# Mutating a minibinder against a DUF3828 domain-containing protein

The target is a DUF3828 domain-containing protein from Hyphomicrobiales.

Target sequence: MMDRRLVLATALALCAAPAFAQGKPALDTPLAAVKLVYDPKTKDAQRPYSKKLSALYAAAVKKSKQLNEAVSGLDFDPIISGQDSDDDFRKTLKYSVEPRGAGNAVVVVKFRQFKTGPEVTLFYEVVLEGKDWKVDDIVNPAKTDGWRLSALLKLGAQGQ

Starting binder sequence: MKYEASDRMARLIFRAFRKRVARSGDPELFNKANQRAYLVELLPDVDEDVADEAVNEYMDSLQ

Here is the predicted structure of the unmutated complex.
């Protein structure tokens, strides 16, 4: 029944499909985009931000350089909702996906920033750009101290 | 979908609006319509009724 040539051809075809084997992450689901954000190998510049969110960062960075000072949105790391975390906070990450239709989803991320602190909840708003899911915004929904990253970056671009 | 700004976000936005008007040199720009437009600029998905109530409460608190 099994042909050794068919098995070898299948294996060669897998080896000849380099898009997955050569280290480019597949961004084919909302969850994949958000997991790439938290991958310890992902540098800040490599986060899969949408064109919109990337442009908001660029505008805030430009204003920060003009003023030679930090501005809103650039004074903390949104993926940990703060400036610091325990070294092993990634061991506490939990994900759930909430589809929103038409190339939109929310990925709910929960983690402990510090072992001694409360669980943090973040909403990742993700969108399909071409074939890739991208992070379009990040929201901390907490009533008192919550934030929306896009709003913070817009404020930062205005010198706030 | 209804979006509620946190207490912190609301305070940041209202403070930023006051600074924007001050930098313009035209205090008559400090009004409810312009405040609402600024709030929507920063939070375009905010529920219309929530935005109106937040602006009214804030502007009335300054009297």
């Amino acid at each position: 029944m099994m042909d050794r040539r068919l098995v070898l051809a299948t294996a060669l075809a897998l080896c000849a499909a380099p898009a997955f084997a050569q280290g480019k992450p597949a961004l084919d689901t909302p969850l994949a985009a958000v997991k790439l954000v938290y991958d310890p190998k992902t540098k800040d510049a490599q986060r899969p931000y949408s064109k919109k969110l990337s442009a908001l960062y660029a505008a805030a960075v430009k204003k920060s350089k003009q003023l030679n000072e930090a501005v809103s949105g650039l004074d903390f790391d949104p993926i940990i909702s703060g400036q610091d975390s325990d070294d092993d906070f990634r061991k506490t990450l939990k994900y759930s996906v909430e589809p929103r239709g038409a190339g939109n989803a929310v990925v709910v991320v929960k983690f402990r920033q510090f072992k001694t602190g409360p669980e943090v909840t973040l909403f990742y708003e993700v969108v399909l750009e071409g074939k890739d899911w991208k992070v379009d915004d990040i929201v901390n929904p907490a009533k008192t101290d919550g934030w929306r990253l896009s709003a913070l970056l817009k404020l930062g671009a205005q010198g706030q | 979908m209804k979006y509620e700004a946190s207490d912190r976000m609301a305070r940041l936005i209202f403070r930023a609006f006051r600074k924007r008007v001050a930098r313009s040199g035209d205090p008559e720009l400090f009004n409810k319509a312009n405040q609402r437009a600024y709030l929507v600029e920063l939070l375009p998905d905010v529920d219309e009724d929530v935005a109106d109530e937040a602006v009214n409460e804030y502007m009335d608190s300054l009297q």

All structures and binding outcomes here are computed predictions, and none has been measured.

## 1. R18E, A22E, L42I

Binder Leu42, in helix 2, rests against target Lys154 and Leu155, while binder Arg18 and Ala22, in helix 1, make no stable contact. The mutant is predicted to improve binding and becomes the reference, the design that subsequent mutants build on and are compared with. Ile42 meets target Ala151 and Leu155, binder Asp7 gains a salt bridge to target Lys143, and neither glutamate engages. Isoleucine may fit this nonpolar patch better, though its effect is not isolated.

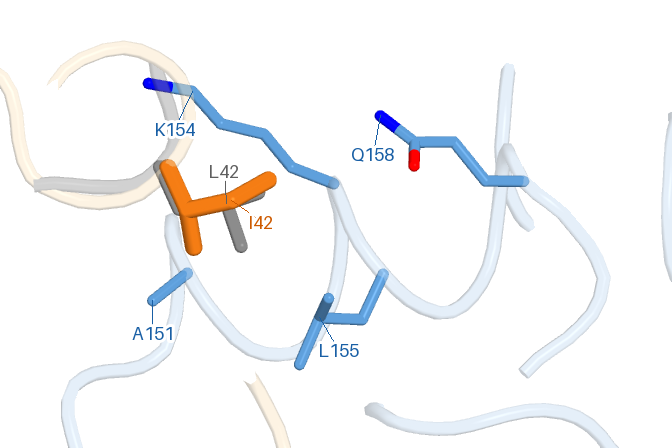
L42I beside target Ala151, Lys154 and Leu155, with the old side chain gray, the new one orange and target residues blue. The close-ups each come from a single predicted structure, whose polar contacts are dashed; only those that persist from model to model count as bonds in the text.

## 2. M1A, Y38F, I42E

The binder's terminal Met1 touches target Val106 and Phe123. In helix 2, Tyr38 hydrogen-bonds to target Gln158, and Ile42 covers target Ala151 and Leu155. These mutations are predicted to impair binding severely. No reliable complex emerges, plausibly because glutamate brings charge onto a nonpolar patch and phenylalanine lacks tyrosine's hydroxyl.

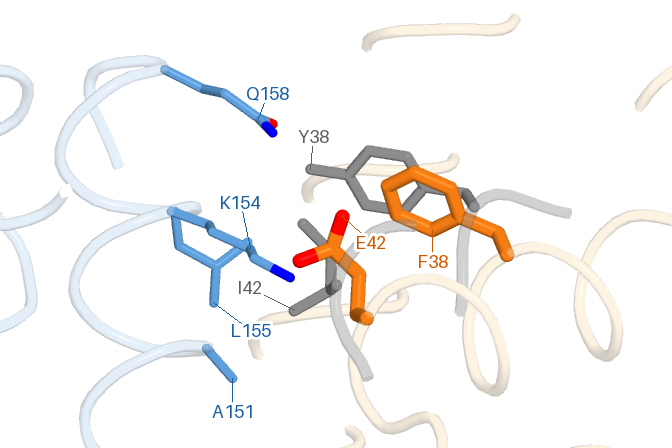
I42E and Y38F near target Ala151, Leu155 and Gln158.

## 3. R8Q, I42R, L43Q

Binder Arg8, in helix 1, shares a backbone hydrogen bond with target Thr144 and touches Asp145. Binder Ile42 occupies the nonpolar patch, and the loop residue after it, Leu43, contacts target Arg148 and Ala151. Predicted binding diminishes sharply, and the binder cannot be placed with confidence. Positive charge may suit the patch no better than negative charge.

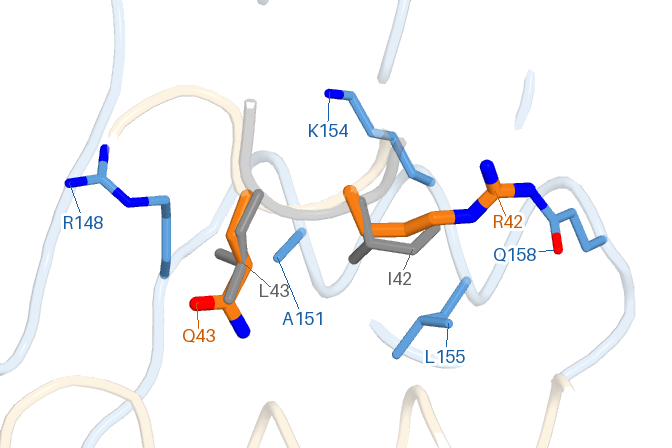
I42R and L43Q, overlaid on the reference pose, near target Arg148, Ala151 and Leu155.

## 4. Q35L, V46I

Neither binder Gln35, in helix 2, nor Val46, in the following loop, touches the target consistently. The pair is predicted to boost binding, and both mutations enter the reference. The new side chains also stay clear of the target. Elsewhere, binder Arg23 gains a hydrogen bond to the backbone of target Gln158, and binder Asp7 loses its salt bridge. These contacts do not readily explain the gain.

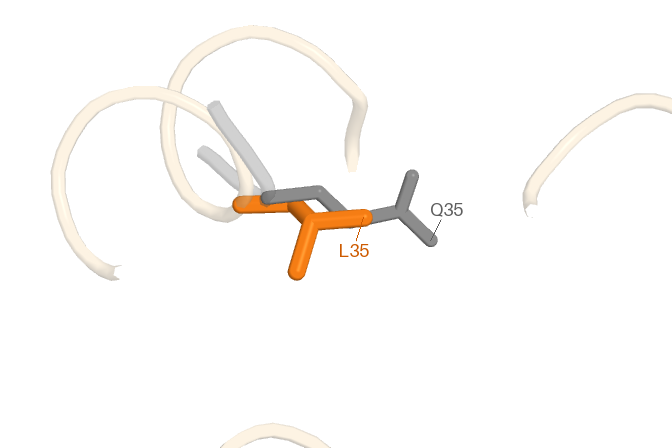
Q35L, with no target residue near enough to draw.

## 5. Y3F, R23T

Tyr3, in the binder's opening loop, lies against target Val139 and Arg148, and Arg23, in helix 1, bonds to target Gln158. Predicted binding is essentially unchanged, so the reference stays. Phe3 contacts target Pro141 instead, and Thr23 makes no lasting contact, which suggests that the Arg23 bond is dispensable.

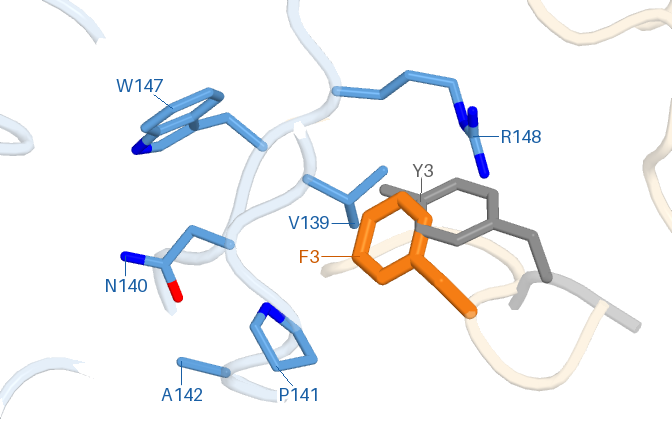
Y3F among target Val139, Pro141 and Arg148.

## 6. A16S, I42T

Binder Ala16, in helix 1, touches target Gln160, and Ile42 sits on target Ala151 and Leu155. The mutations are predicted to diminish binding greatly. Both new residues keep those partners, but binder Glu41 loses its hydrogen bond to target Gln158. Burying threonine's hydroxyl on a nonpolar surface may be costly even when contact persists.

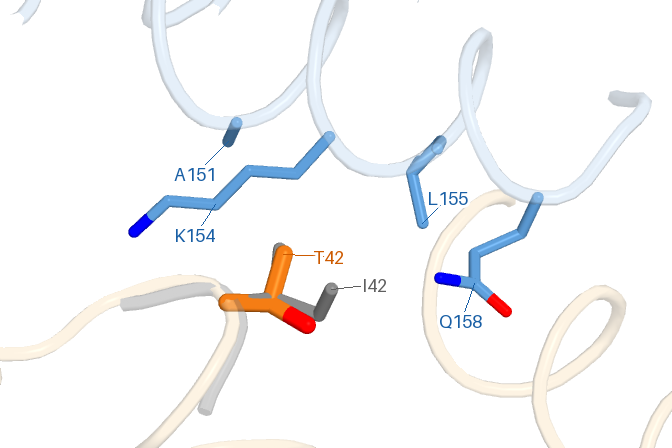
I42T beside target Ala151 and Leu155.

## 7. S6A, R20M, L43G

Ser6, in the binder's opening loop, hydrogen-bonds to the backbone of target Gly146. Binder Arg20, in helix 1, grazes target Gln158, as Leu43 does target Arg148 and Ala151. The mutant is predicted to impair binding heavily, and its bound position is uncertain. Alanine removes the bonding hydroxyl, and glycine may loosen the loop after helix 2.

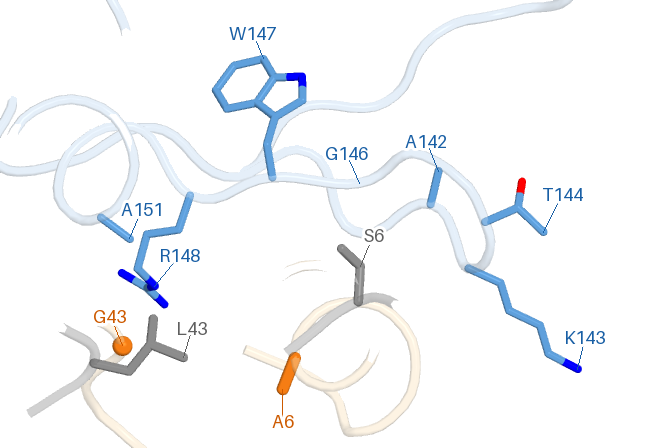
S6A and L43G near target Gly146, Arg148 and Ala151.

## 8. D7E, R23M, E41V

Binder Asp7, starting helix 1, pairs backbones with target Lys143 and touches Thr144. Binder Arg23 and Glu41 both bond to target Gln158, and Glu41, in helix 2, also bonds through its backbone to target Lys154. Predicted binding is greatly diminished. Glu7 keeps the old contacts and Val41 keeps the backbone bond, but both Gln158 bonds disappear. Valine, a weaker helix former, may also be ill suited beside the charged lysine.

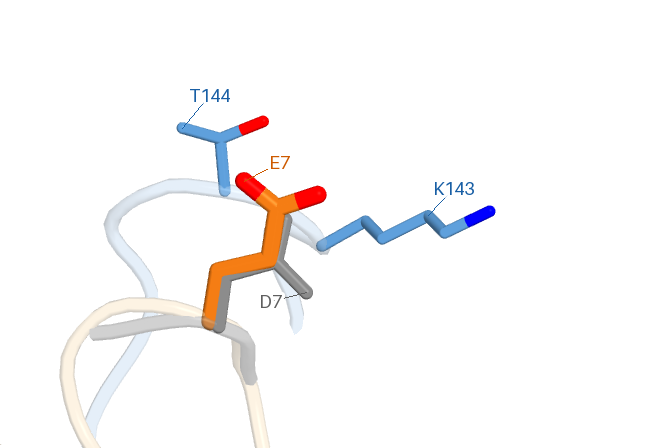
D7E beside target Lys143 and Thr144.

## 9. D7L, E41L, P44N

Binder Asp7 and Glu41 adjoin target Lys143 and Lys154 respectively, and binder Pro44, in the loop, brushes the latter. Together the mutations are predicted to impair binding drastically, leaving no dependable model of the complex. Removing two acids near lysines probably weakens electrostatic attraction, and losing proline may relax the loop.

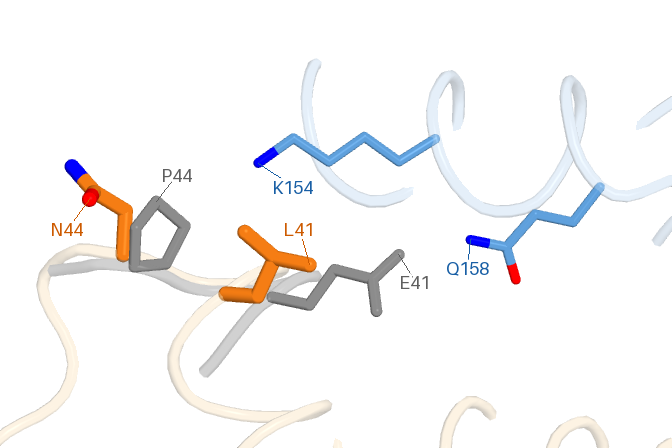
E41L and P44N, overlaid on the reference pose, near target Lys154 and Gln158.

## 10. M9F, I42L

Binder Met9, in helix 1, nestles against target Trp147, Ala151 and Leu152, next to the patch that binder Ile42 covers. This mutant is predicted to diminish binding steeply. Phe9 additionally reaches target Arg148, and Leu42 trades target Ala151 for Lys154, while binder Arg23 and Glu41 lose their bonds to target Gln158. A rigid ring may fit less well than flexible methionine, although reverting position 42 could contribute.

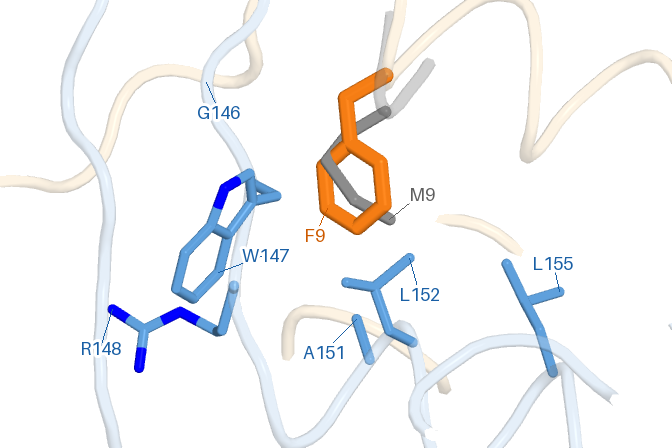
M9F among target Trp147, Arg148, Ala151 and Leu152.

## 11. Y3L, E41A, I42V

Binder Tyr3 contacts target Val139 and Arg148, Glu41 bonds to target Lys154 and Gln158, and Ile42 fills the nonpolar patch. Binding is predicted to be strongly impaired. Leu3 disengages and Ala41 only skims target Lys154, whereas Val42 holds the patch and adds a backbone bond to that lysine. The losses at positions 3 and 41 are plausible causes.

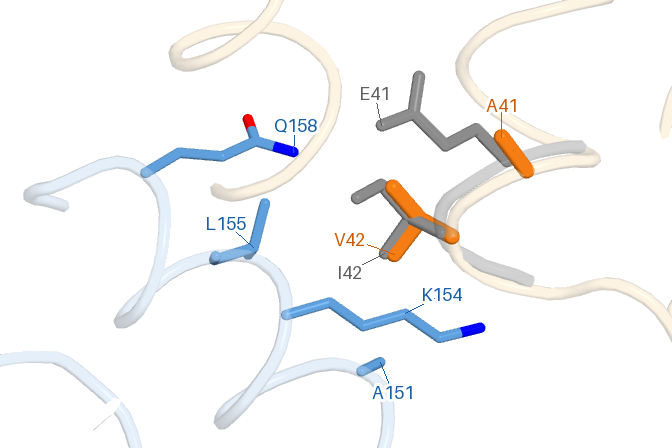
I42V and E41A near target Ala151, Lys154, Leu155 and Gln158.

## 12. R8K, M9Y, P44Y

Binder Arg8 engages target Thr144 and Asp145, Met9 lies by target Trp147 and Leu152, and Pro44 lightly meets target Lys154. The combination is predicted to diminish binding severely. No trustworthy arrangement results, which fits the idea that an aromatic ring crowds position 9, though the other mutations may share the blame.

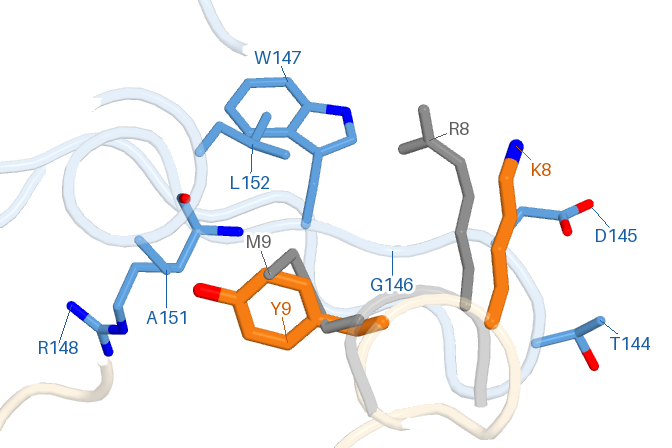
M9Y and R8K, overlaid on the reference pose, near target Thr144, Asp145, Trp147 and Leu152.

## 13. D7E, L43E

Binder Asp7 holds target Lys143 and Thr144, while Leu43 just reaches target Arg148 and Ala151. The pair is predicted to impair binding. Glu7 preserves the contacts and Glu43 forms a salt bridge with target Arg148, but binder Arg23 loses its bond. The bridge may not repay the cost of stripping water from a carboxylate next to target Ala151.

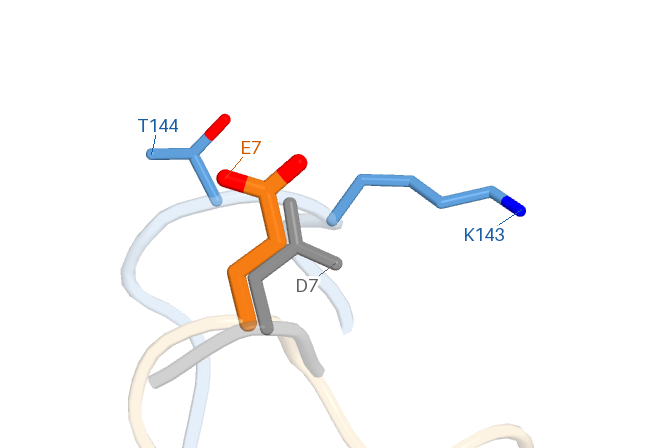
D7E next to target Lys143 and Thr144.

## 14. S6K, L12I, R23Y

Binder Ser6 bonds to target Gly146 and Arg23 to target Gln158, while Leu12, in helix 1, grazes target Leu152 and Leu155. Predicted binding diminishes greatly. The binder shifts, Lys6 and Tyr23 find no stable partner, and its Tyr3 contacts and Asp7 backbone bond are lost. Lysine probably cannot reproduce serine's close approach to the target loop.

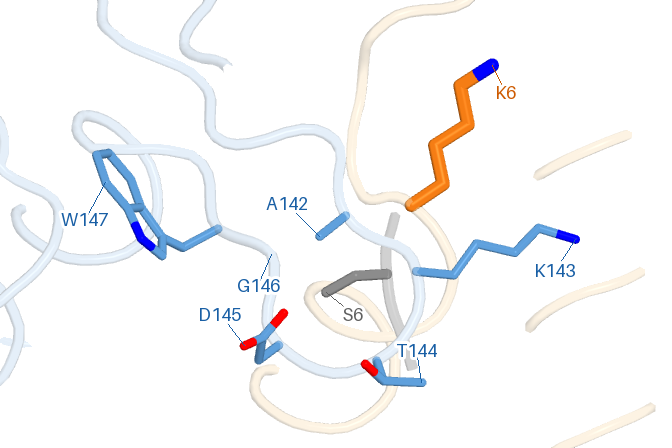
S6K beside target Thr144, Asp145 and Gly146.

## 15. S6N, D7A, K19A

Binder Ser6 and Asp7 grip the target loop at Gly146, Lys143 and Thr144. Binder Lys19, in helix 1, brushes target Gln160. The mutations are predicted to impair binding sharply. None of the new residues keeps contact, and binder Arg8 loses its backbone bond. Backbone pairing seems to depend on the side chains around it.

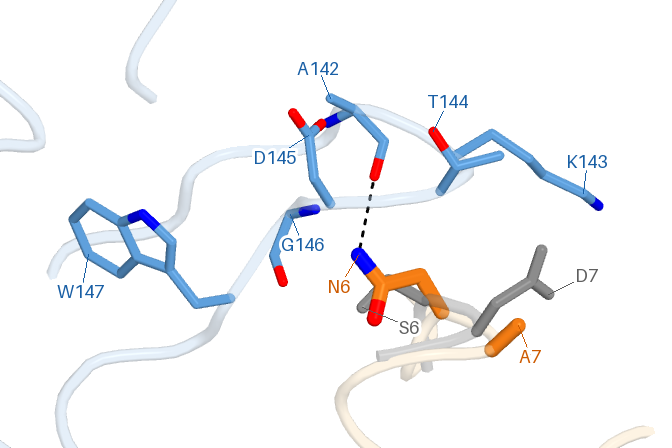
S6N and D7A near target Lys143, Thr144 and Gly146.

## 16. Y3H, A5I, E41D

Binder Tyr3 leans on target Val139 and Arg148, Ala5 in the same binder loop has no regular partner, and Glu41 bonds to target Lys154 and Gln158. The mutant is predicted to boost binding and becomes the reference. His3 hydrogen-bonds to target Arg148, Ile5 stays free, and binder Leu43 settles on target Ala151. Asp41 keeps the backbone bond, but positions 41 and 23 both release target Gln158. The histidine bond may help, and charge at position 41 may matter more than reaching Gln158.

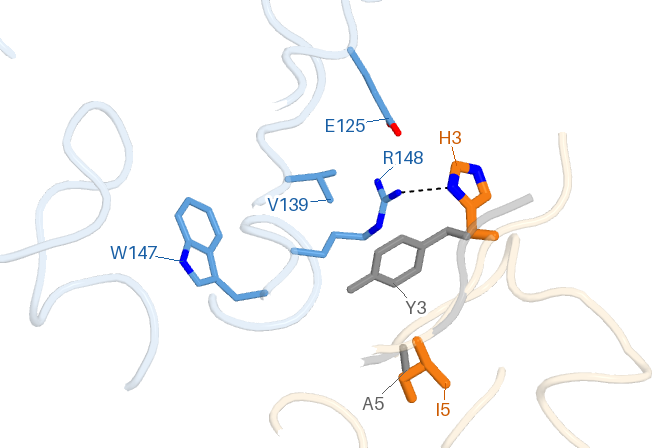
Y3H and A5I near target Val139, Trp147 and Arg148.

## 17. L12Q, I42L, V50Y

Binder Leu12 skims target Leu152 and Leu155, Ile42 covers the nonpolar patch with a backbone bond to target Lys154, and Val50, in helix 3, has no stable contact. The mutations are predicted to diminish binding. Gln12 bonds to target Ser72 and touches Leu155, binder Tyr50 stays free, and Leu42 again swaps target Ala151 for Lys154. That recurring swap supports a preference for isoleucine.

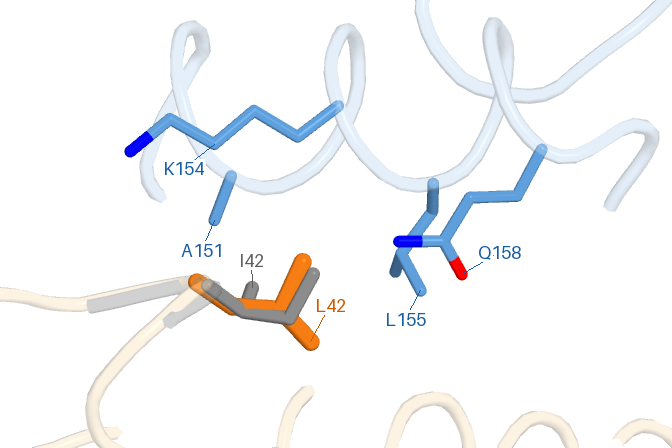
I42L beside target Ala151, Lys154 and Leu155.

## What this target wants

The best design is mutant 16, predicted to bind far better than the start. It carries Y3H, A5I, R18E, A22E, Q35L, E41D, L42I and V46I.

Final binder sequence: MKHEISDRMARLIFRAFEKRVERSGDPELFNKANLRAYLVDILPDIDEDVADEAVNEYMDSLQ

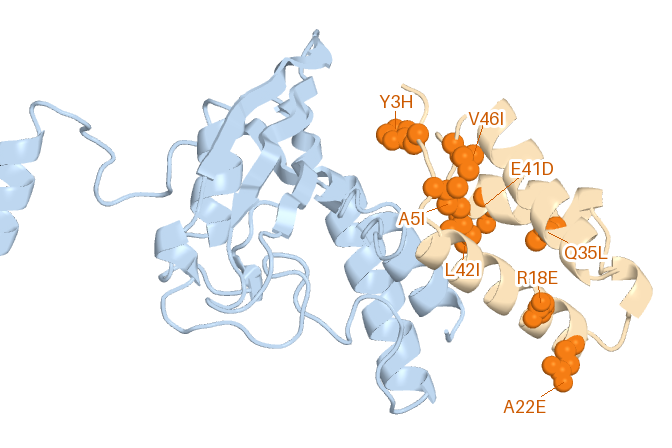
The final complex, with the target pale blue, the binder pale orange and side chains that differ from the start as orange spheres.

The predictions favor two anchors, though mutations always came in groups, so individual preferences are inferred. Along the target's Lys143–Arg148 loop, they favor a small hydrogen-bonding serine at binder position 6, backbone pairing through binder Asp7 and Arg8, and a histidine at position 3 that bonds to target Arg148. In the final design, Asp7 also forms a salt bridge with target Lys143.

Around target Trp147, Ala151, Leu152 and Leu155, they favor flexible methionine at binder position 9 and branched, nonpolar isoleucine at 42. Flanking these are binder Leu43, an acid at 41 near target Lys154, and Tyr38 bonding to target Gln158.

The predictions argue against polar or charged residues at 42, aromatic rings at 9, nonpolar residues at 41, and replacing binder Ser6, Asp7 or Leu43.